Substitutions in an antibody Fv modeled against Psb28

The target is the photosystem II reaction center Psb28 protein from Ochrophyta.

Target sequence: MVIQIQLIEGKKETTIPLIKLTKSKNKQTGTATFVFIKPKTLMEKFSLKSITGVHLLWNNKKIVTNEVDLLFSEGQPFLVRALFIFKNPKEWFEFFSFMNAYSKETGFLISFHLINQEN

Starting Fv, numbered sequentially along each chain: VH: EVQLVESGGGVVQPGGSLRLSCAASGFTISDYLMHWVRQAPGKGLEWVSVISGDEDETYYADSVKGRFSISRDDSKNSLYLQMNSLRTEDTALYYCAKQEYGFDEYSGRFIWGIDVWGQGTTVTVSS VL: QSVLTQPPSASGTPGQRVTISCSGSSSNIGDNLINWYQQLPGTAPKLLIYSDDQRPSGVPDRFSGSKSGTSASLAISGLQSEDEADYYCAAQDSNLRDVFGGGTKLTVL

Folding the sequences together gives this model.
């Protein structure tokens, strides 16, 4: 019964991300952008070099993206931005399944911004 | 207003063929998952087939795989079901159905389900 | 093939709370989102509950859904005569294939 996000493999991230969803106008592709401000696992000493991707885990399933940017302020890691790309309804299905489980686990609605995209 | 109108049902003998049509209005069918669902007289719902709008991925129930073919004509905003090698157990009311998978901004929840159904078209397979 | 099992019938009197069960497995109920559909006599089905426990616009709050383990449940509180209908649970797998339960005929006495 594992429902979590990992910025560092094996470490649960408890910081709730901001999540922005986009779909192309003709619905051929879509994205989810996750933004973590001062994520807890990044602020730990052992985490300095270890972000290799962002893992969404629920039950026996996972979604991984390597499209990750680190932003620094004053020489310290400040923000992690991750891009998930969904190419078809099956990938959207898995993402919606994760989001439903994660929202229930965290106990709060996750903020979304729906942005119309021109592709 | 969103509508689905099925047509093409009728009476055929076993082994025959029939082509069902579904005209959609009020939305663009290539933006959604489109389904055929059938209901035999006095029985429950049975899913038949789905087509996606992105790469025309198609999936079928095991009971119809190899005999039925789902397709879409985007210029006519219409969904089709080609039914070949029909059997008596294919006798049913056939619904065209639209699946929503959008975000509901008021609730903050994802919608994942069939939200619009047609009235159905009747297929009878009998000798 | 996955099977979703529902009782074939249920009944209640106006004002009562009635529950309809939907039993399956971890691969169809536990891991997936469960929808409920209402089919009034002589009509097409309509979406009643989506994503286990969410109501579409226009569905009264006396309808509620829940899921635990390999079982899902639809509850109808304050039962009314117009609730007499067939009710179907459904799951969709990662190949976008739907599975419907066998349906439950609800009679309002």
């Amino acid at each position: 019964m594992v429902i979590q996000i990992q910025l560092i493999e094996g470490k649960k991230e408890t910081t709730i991300p901001l999540i922005k969803l986009t779909k192309s106008k003709n619905k051929q592709t879509g994205t989810a952008t996750f933004v973590f401000i001062k994520p807890k696992t990044l602020m730990e000493k052992f985490s300095l070099k270890s972000i290799t991707g962002v893992h969404l885990l629920w039950n026996n399933k996972k979604i991984v993206t390597n499209e990750v940017d680190l932003l620094f302020s004053e020489g310290q890691p400040f923000l992690v931005r991750a891009l998930f790309i969904f190419k078809n309804p099956k990938e959207w299905f898995e993402f919606f399944s994760f989001m439903n489980a994660y929202s229930k686990e965290t106990g709060f609605l996750i903020s979304f911004h729906l942005i119309n995209q021109e592709n | 207003e969103v509508q689905l109108v099925e047509s093409g049902g009728g009476v055929v003998q076993p082994g025959g063929s029939l082509r069902l049509s579904c005209a959609a209005s009020g939305f663009t069918i290539s933006d959604y998952l489109m389904h055929w669902v059938r209901q035999a007289p006095g029985k429950g719902l049975e899913w038949v087939s789905v087509i996606s709008g992105d790469e025309d991925e198609t999936y079928y129930a095991d009971s119809v795989k190899g005999r039925f073919s789902i397709s879409r004509d985007d210029s006519k905003n219409s969904l089709y079901l080609q039914m070949n090698s029909l059997r008596t157990e294919d006798t049913a009311l056939y619904y065209c159905a639209k699946q929503e998978y959008g975000f509901d901004e008021y609730s903050g929840r994802f919608i994942w389900g069939i939200d619009v159904w047609g009235q159905g078209t009747t297929v009878t397979v009998s000798s | 093939q996955s099977v979703l099992t529902q009782p074939p019938s249920a009944s209640g009197t106006p004002g009562q709370r009635v529950t309809i069960s939907c039993s399956g497995s971890s691969s169809n109920i536990g891991d997936n989102l469960i929808n409920w559909y209402q089919q009034l006599p002589g009509t097409a089905p309509k979406l009643l509950i989506y994503s286990d426990d969410q109501r579409p616009s226009g569905v009264p709050d006396r309808f509620s859904g829940s899921k635990s383990g390999t079982s899902a449940s639809l509850a109808i509180s304050g039962l009314q005569s117009e609730d007499e209908a067939d009710y179907y649970c459904a799951a969709q797998d990662s190949n976008l294939r739907d599975v419907f339960g066998g349906g439950t005929k609800l009679t309002v006495l």

All complexes are modeled, and every binding outcome is a prediction, not a measurement.

The first mutant combines heavy-chain E57I+Y101K with light-chain D93N. The original residues have no assignable contacts, because the starting design cannot be placed reliably on the target. The mutant is inferior by the score. Its placement is also uncertain, so contacts offer no explanation.

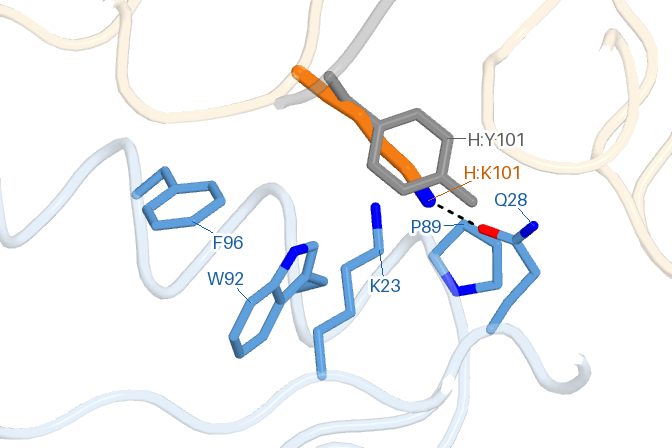
Heavy-chain Y101K with target K23, Q28, P89, W92 and F96; close-ups show old side chains in gray, new ones in orange and target residues in blue. Dashes in these pictures mark polar contacts in a single prediction; the discussion ignores those that don't recur across predictions.

Heavy-chain S52Y+Y101G and light-chain L33I are also made in the starting design, again with no known contacts to lose. This mutant is far superior by the score and becomes the working design. Heavy-chain Y52 lies against target P89 and K90, heavy-chain G101 grazes K27, W92 and F96, and light-chain I33 meets F96 and N100. Removing a bulky side chain may let CDR-H3 approach the target's aromatic helix, although the three effects cannot be separated.

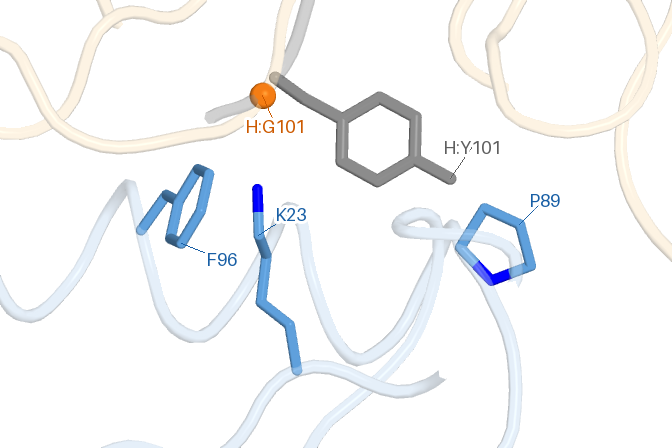
Heavy-chain Y101G with target K23, P89 and F96.

Heavy-chain Y52F+G108P alters the CDR-H2 ring on target P89 and K90 and a CDR-H3 glycine without steady contacts. The score is essentially unchanged, and neither substitution is kept. F52 retains both partners, suggesting that the hydroxyl is dispensable, while P108 only brushes target L109, I110 and F112.

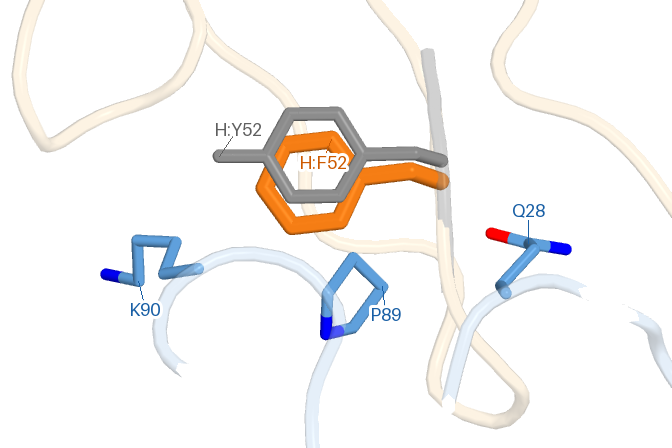
Heavy-chain Y52F with target Q28, P89 and K90.

In CDR-L1, light-chain G30E+D31I replaces a glycine whose backbone hydrogen-bonds to target N59 and an aspartate resting on N59 and K61. The pair is superior by the score and is carried forward. Both new residues reach target M1, I31 keeps N59, and heavy-chain W112 gains target W92. Isoleucine plausibly suits the nonpolar methionine better than aspartate does.

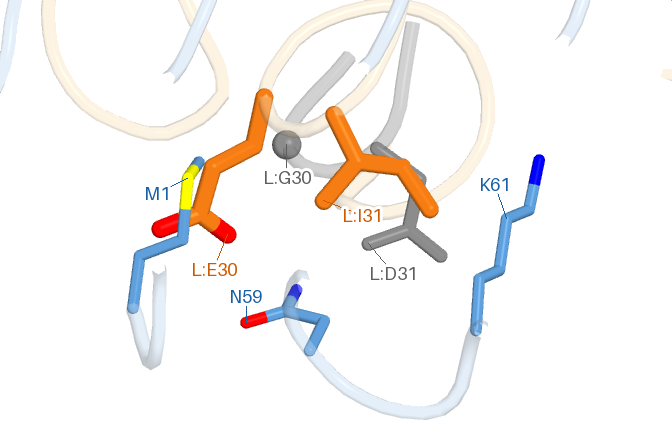
Light-chain G30E+D31I with target M1, N59 and K61.

The next mutant carries heavy-chain Y59W and light-chain D53Y+Q92E. Y59 packs against and hydrogen-bonds to target K90, D53 grazes K104, and Q92 contacts F93. By the score the mutant is far inferior, and it has no reliable pose. Losing the tyrosine hydroxyl, removing an acid near a lysine or placing a charge against F93 could each contribute.

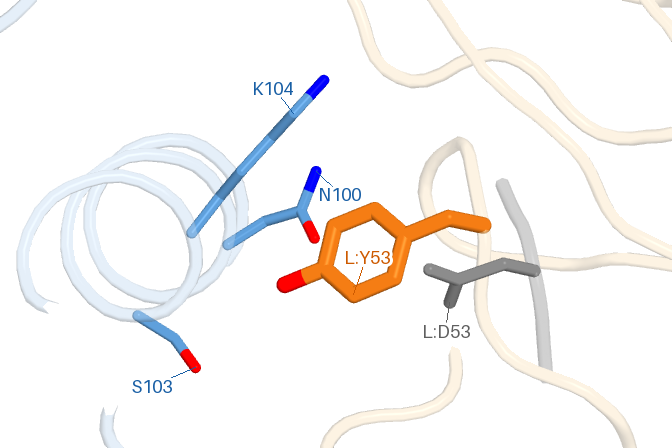
Light-chain D53Y with target N100, S103 and K104.

Heavy-chain S30D+W112I is paired with light-chain D93S. The S30 backbone hydrogen-bonds to target Q28, W112 sits on W92, F93 and F96, and D93 lightly contacts F93. The result is far inferior by the score, with no dependable placement. Isoleucine may be too small to cover three aromatic residues as tryptophan does.

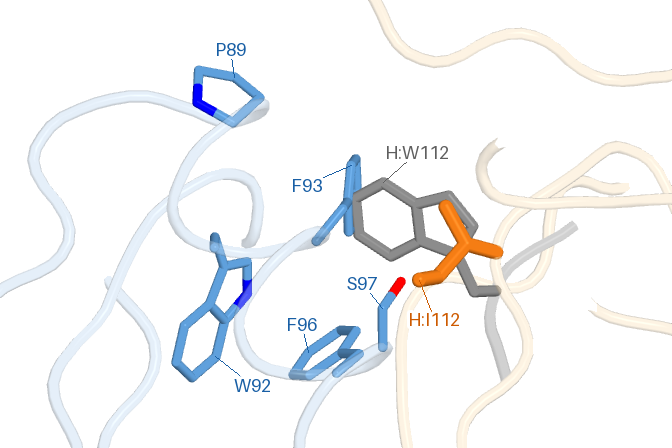
Heavy-chain W112I with target P89, W92, F93, F96 and S97.

Heavy-chain Y52T+W112F and light-chain I31F+D93G change the same tryptophan and aspartate, along with Y52 on target P89 and K90 and I31 on M1 and N59. The score rates this mutant far inferior. Its pose is unresolved, perhaps because two aromatic contacts shrink at once.

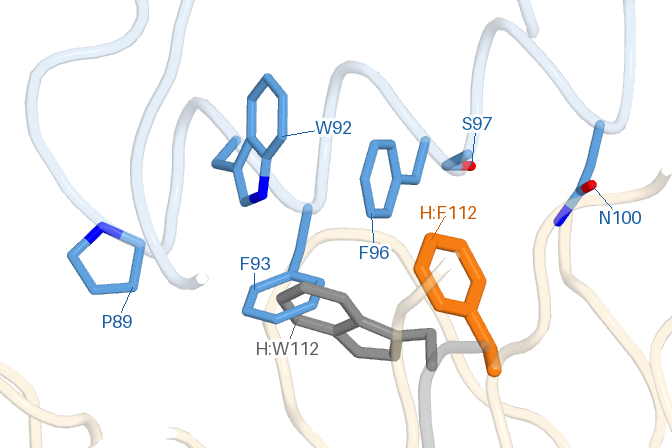
Heavy-chain W112F with target P89, W92, F93, F96, S97 and N100.

Heavy-chain G101R is combined with light-chain D52Y. The glycine backbone hydrogen-bonds to target W92, while D52 in CDR-L2 hydrogen-bonds to N100 and forms a salt bridge with K104. The mutant is far inferior by the score and cannot be placed with confidence. Arginine may crowd the close backbone approach, and tyrosine cannot supply the lost charge.

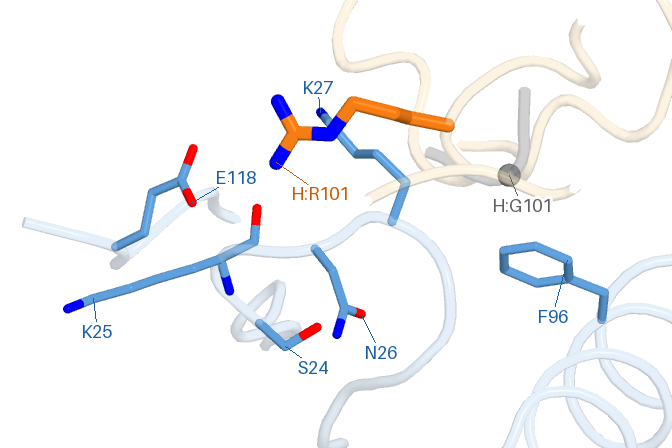
Heavy-chain G101R, laid onto the earlier design's pose, with target S24 through K27, F96 and E118.

In heavy-chain Y32D+W112F with light-chain S94P, the original residues contact target K27, the W92/F93/F96 cluster and, marginally, K90 and E94, respectively. This combination is far inferior by the score and lacks a credible pose. Every replacement of W112 accompanies a large loss, which suggests a need for its broad ring, though none is tested alone.

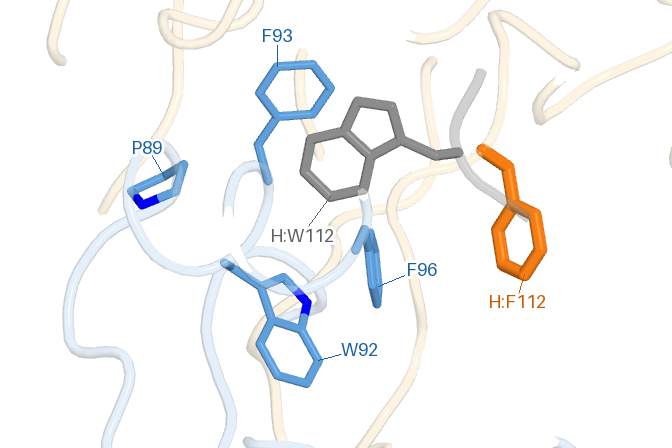
Heavy-chain W112F, laid onto the earlier design's pose, with target P89, W92, F93 and F96.

Heavy-chain R109F+G113A in CDR-H3 is joined by the light-chain reversion E30G. R109 grazes target L109, G113 has no steady partner, and E30 contacts M1. Superior by the score, this mutant becomes the working design. The pose shifts: F109 lies on target N100 and K104, heavy-chain F103 gains I110 and S111, and heavy-chain F110 gains M99. A113 and G30 make no steady contact, and heavy-chain E57 and Y59 lose target K90. The added nonpolar packing probably outweighs those lost polar bonds, and a neutral ring should suit K104 better than arginine.

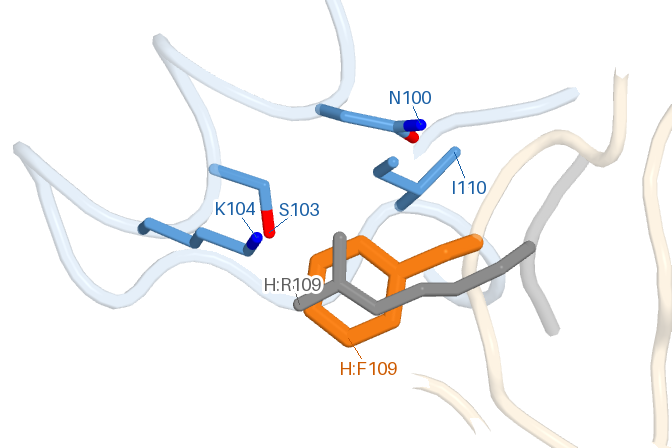
Heavy-chain R109F, with the old binder laid onto the new pose, beside target N100, S103, K104 and I110.

Heavy-chain Y52W+Q99M is tested with light-chain Q54L+D98Y. Y52 rests on target P89 and Q54 skims K104, while the other two have no steady contacts. The mutant is superior by the score, and all four substitutions are retained. W52 spans target N88 and P89, and light-chain Q92 gains F93. The larger ring is a plausible contributor, but M99, L54 and Y98, which lack steady contacts, could act indirectly.

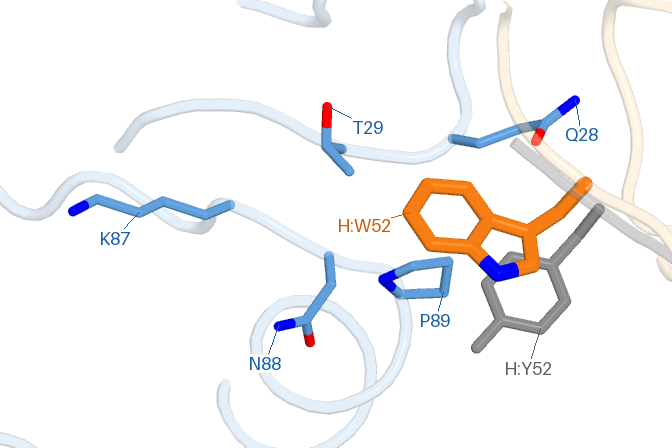
Heavy-chain Y52W with target Q28, T29, K87, N88 and P89.

Heavy-chain L33Y+G108D changes a CDR-H1 leucine lying on target Q28 and P89 and a glycine that brushes I110. By the score, the pair is far inferior. No reliable pose emerges; tyrosine may overfill the leucine's space, or aspartate may be unwelcome beside nonpolar I110.

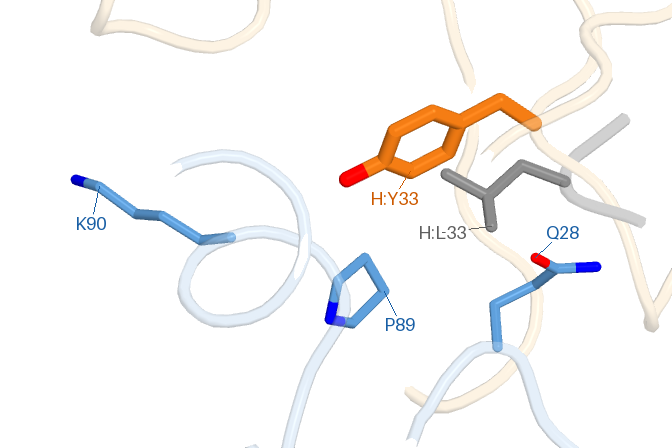
Heavy-chain L33Y with target Q28, P89 and K90.

Another mutant joins heavy-chain D31N+Y32H+F110Y to light-chain S27K. D31 forms a salt bridge with target K27, the Y32 backbone bonds to Q28, and S27 grazes N59. F110 packs among target L21, F96, M99 and I110, with a backbone hydrogen bond to N100. The outcome is far inferior by the score, and the placement becomes uncertain. Possible causes include the lost salt bridge and a hydroxyl forced into a hydrophobic site.

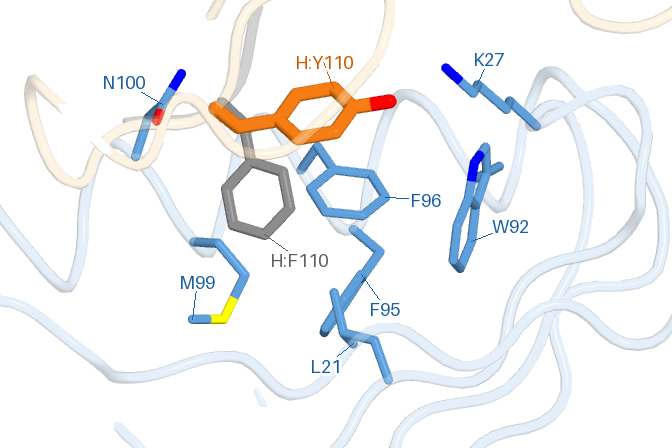
Heavy-chain F110Y with target L21, K27, W92, F95, F96, M99 and N100.

Light-chain N32A+S51Y replaces an asparagine on target F93 and a serine at the edge of N100 and K104. This mutant is far inferior by the score. Y51 packs against target S97 and N100 and hydrogen-bonds to the S97 backbone, and heavy-chain F109 gains S103. However, A32 has no steady contact, light-chain I33 loses F96 and S97, and light-chain D52 loses its K104 salt bridge. The tyrosine may win its contacts by displacing more useful ones.

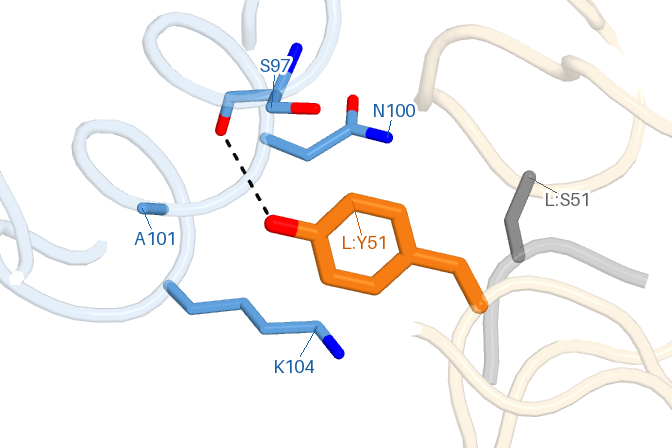
Light-chain S51Y with target S97, N100, A101 and K104.

Heavy-chain G53E+G108N is combined with light-chain D52S. The G53 backbone hydrogen-bonds to target Q28, G108 brushes I110, and D52 pairs with K104. The score ranks the mutant far inferior, and its pose is undetermined. Serine forfeits the salt bridge, and glutamate may obstruct the approach to Q28.

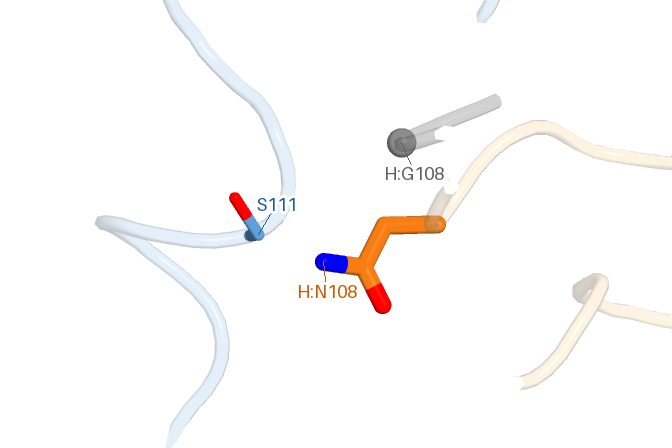
Heavy-chain G108N, laid onto the earlier design's pose, with target S111.

The best design carries heavy-chain S52W+Q99M+Y101G+R109F+G113A and light-chain D31I+L33I+Q54L+D98Y. It is far superior to the start by the score, and its predicted interface is confident.

Final sequence: VH: EVQLVESGGGVVQPGGSLRLSCAASGFTISDYLMHWVRQAPGKGLEWVSVIWGDEDETYYADSVKGRFSISRDDSKNSLYLQMNSLRTEDTALYYCAKMEGGFDEYSGFFIWAIDVWGQGTTVTVSS VL: QSVLTQPPSASGTPGQRVTISCSGSSSNIGINIINWYQQLPGTAPKLLIYSDDLRPSGVPDRFSGSKSGTSASLAISGLQSEDEADYYCAAQDSNLRYVFGGGTKLTVL

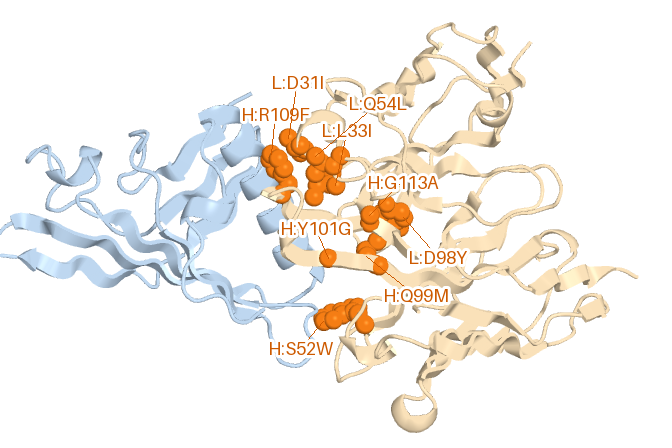
The final complex, with the target in pale blue, the binder in pale orange and side chains that differ from the start as orange spheres.

The predictions favor aromatic and aliphatic coverage of the target's helical surface from P89 to S111. Heavy-chain W112 covers P89, F93 and F96, and heavy-chain F110 fits among L21, F96, M99 and I110. Heavy-chain F103, F109 and W52 extend the coverage to I110, K104 and N88, respectively. Light-chain I33 packs on F93, F96 and S97, and light-chain I31 on W58, N59 and K61.

Around this core, the models favor acids facing lysines: heavy-chain D31 at target K27, and light-chain D52 and D53 at K104. Target Q28 bonds to the backbone of heavy-chain S30, Y32 and G53. Although no substitution is isolated, the predictions argue against shrinking heavy-chain W112, making F110 more polar, removing those acids, or adding bulk at heavy-chain L33, G53 and G101 or light-chain S51.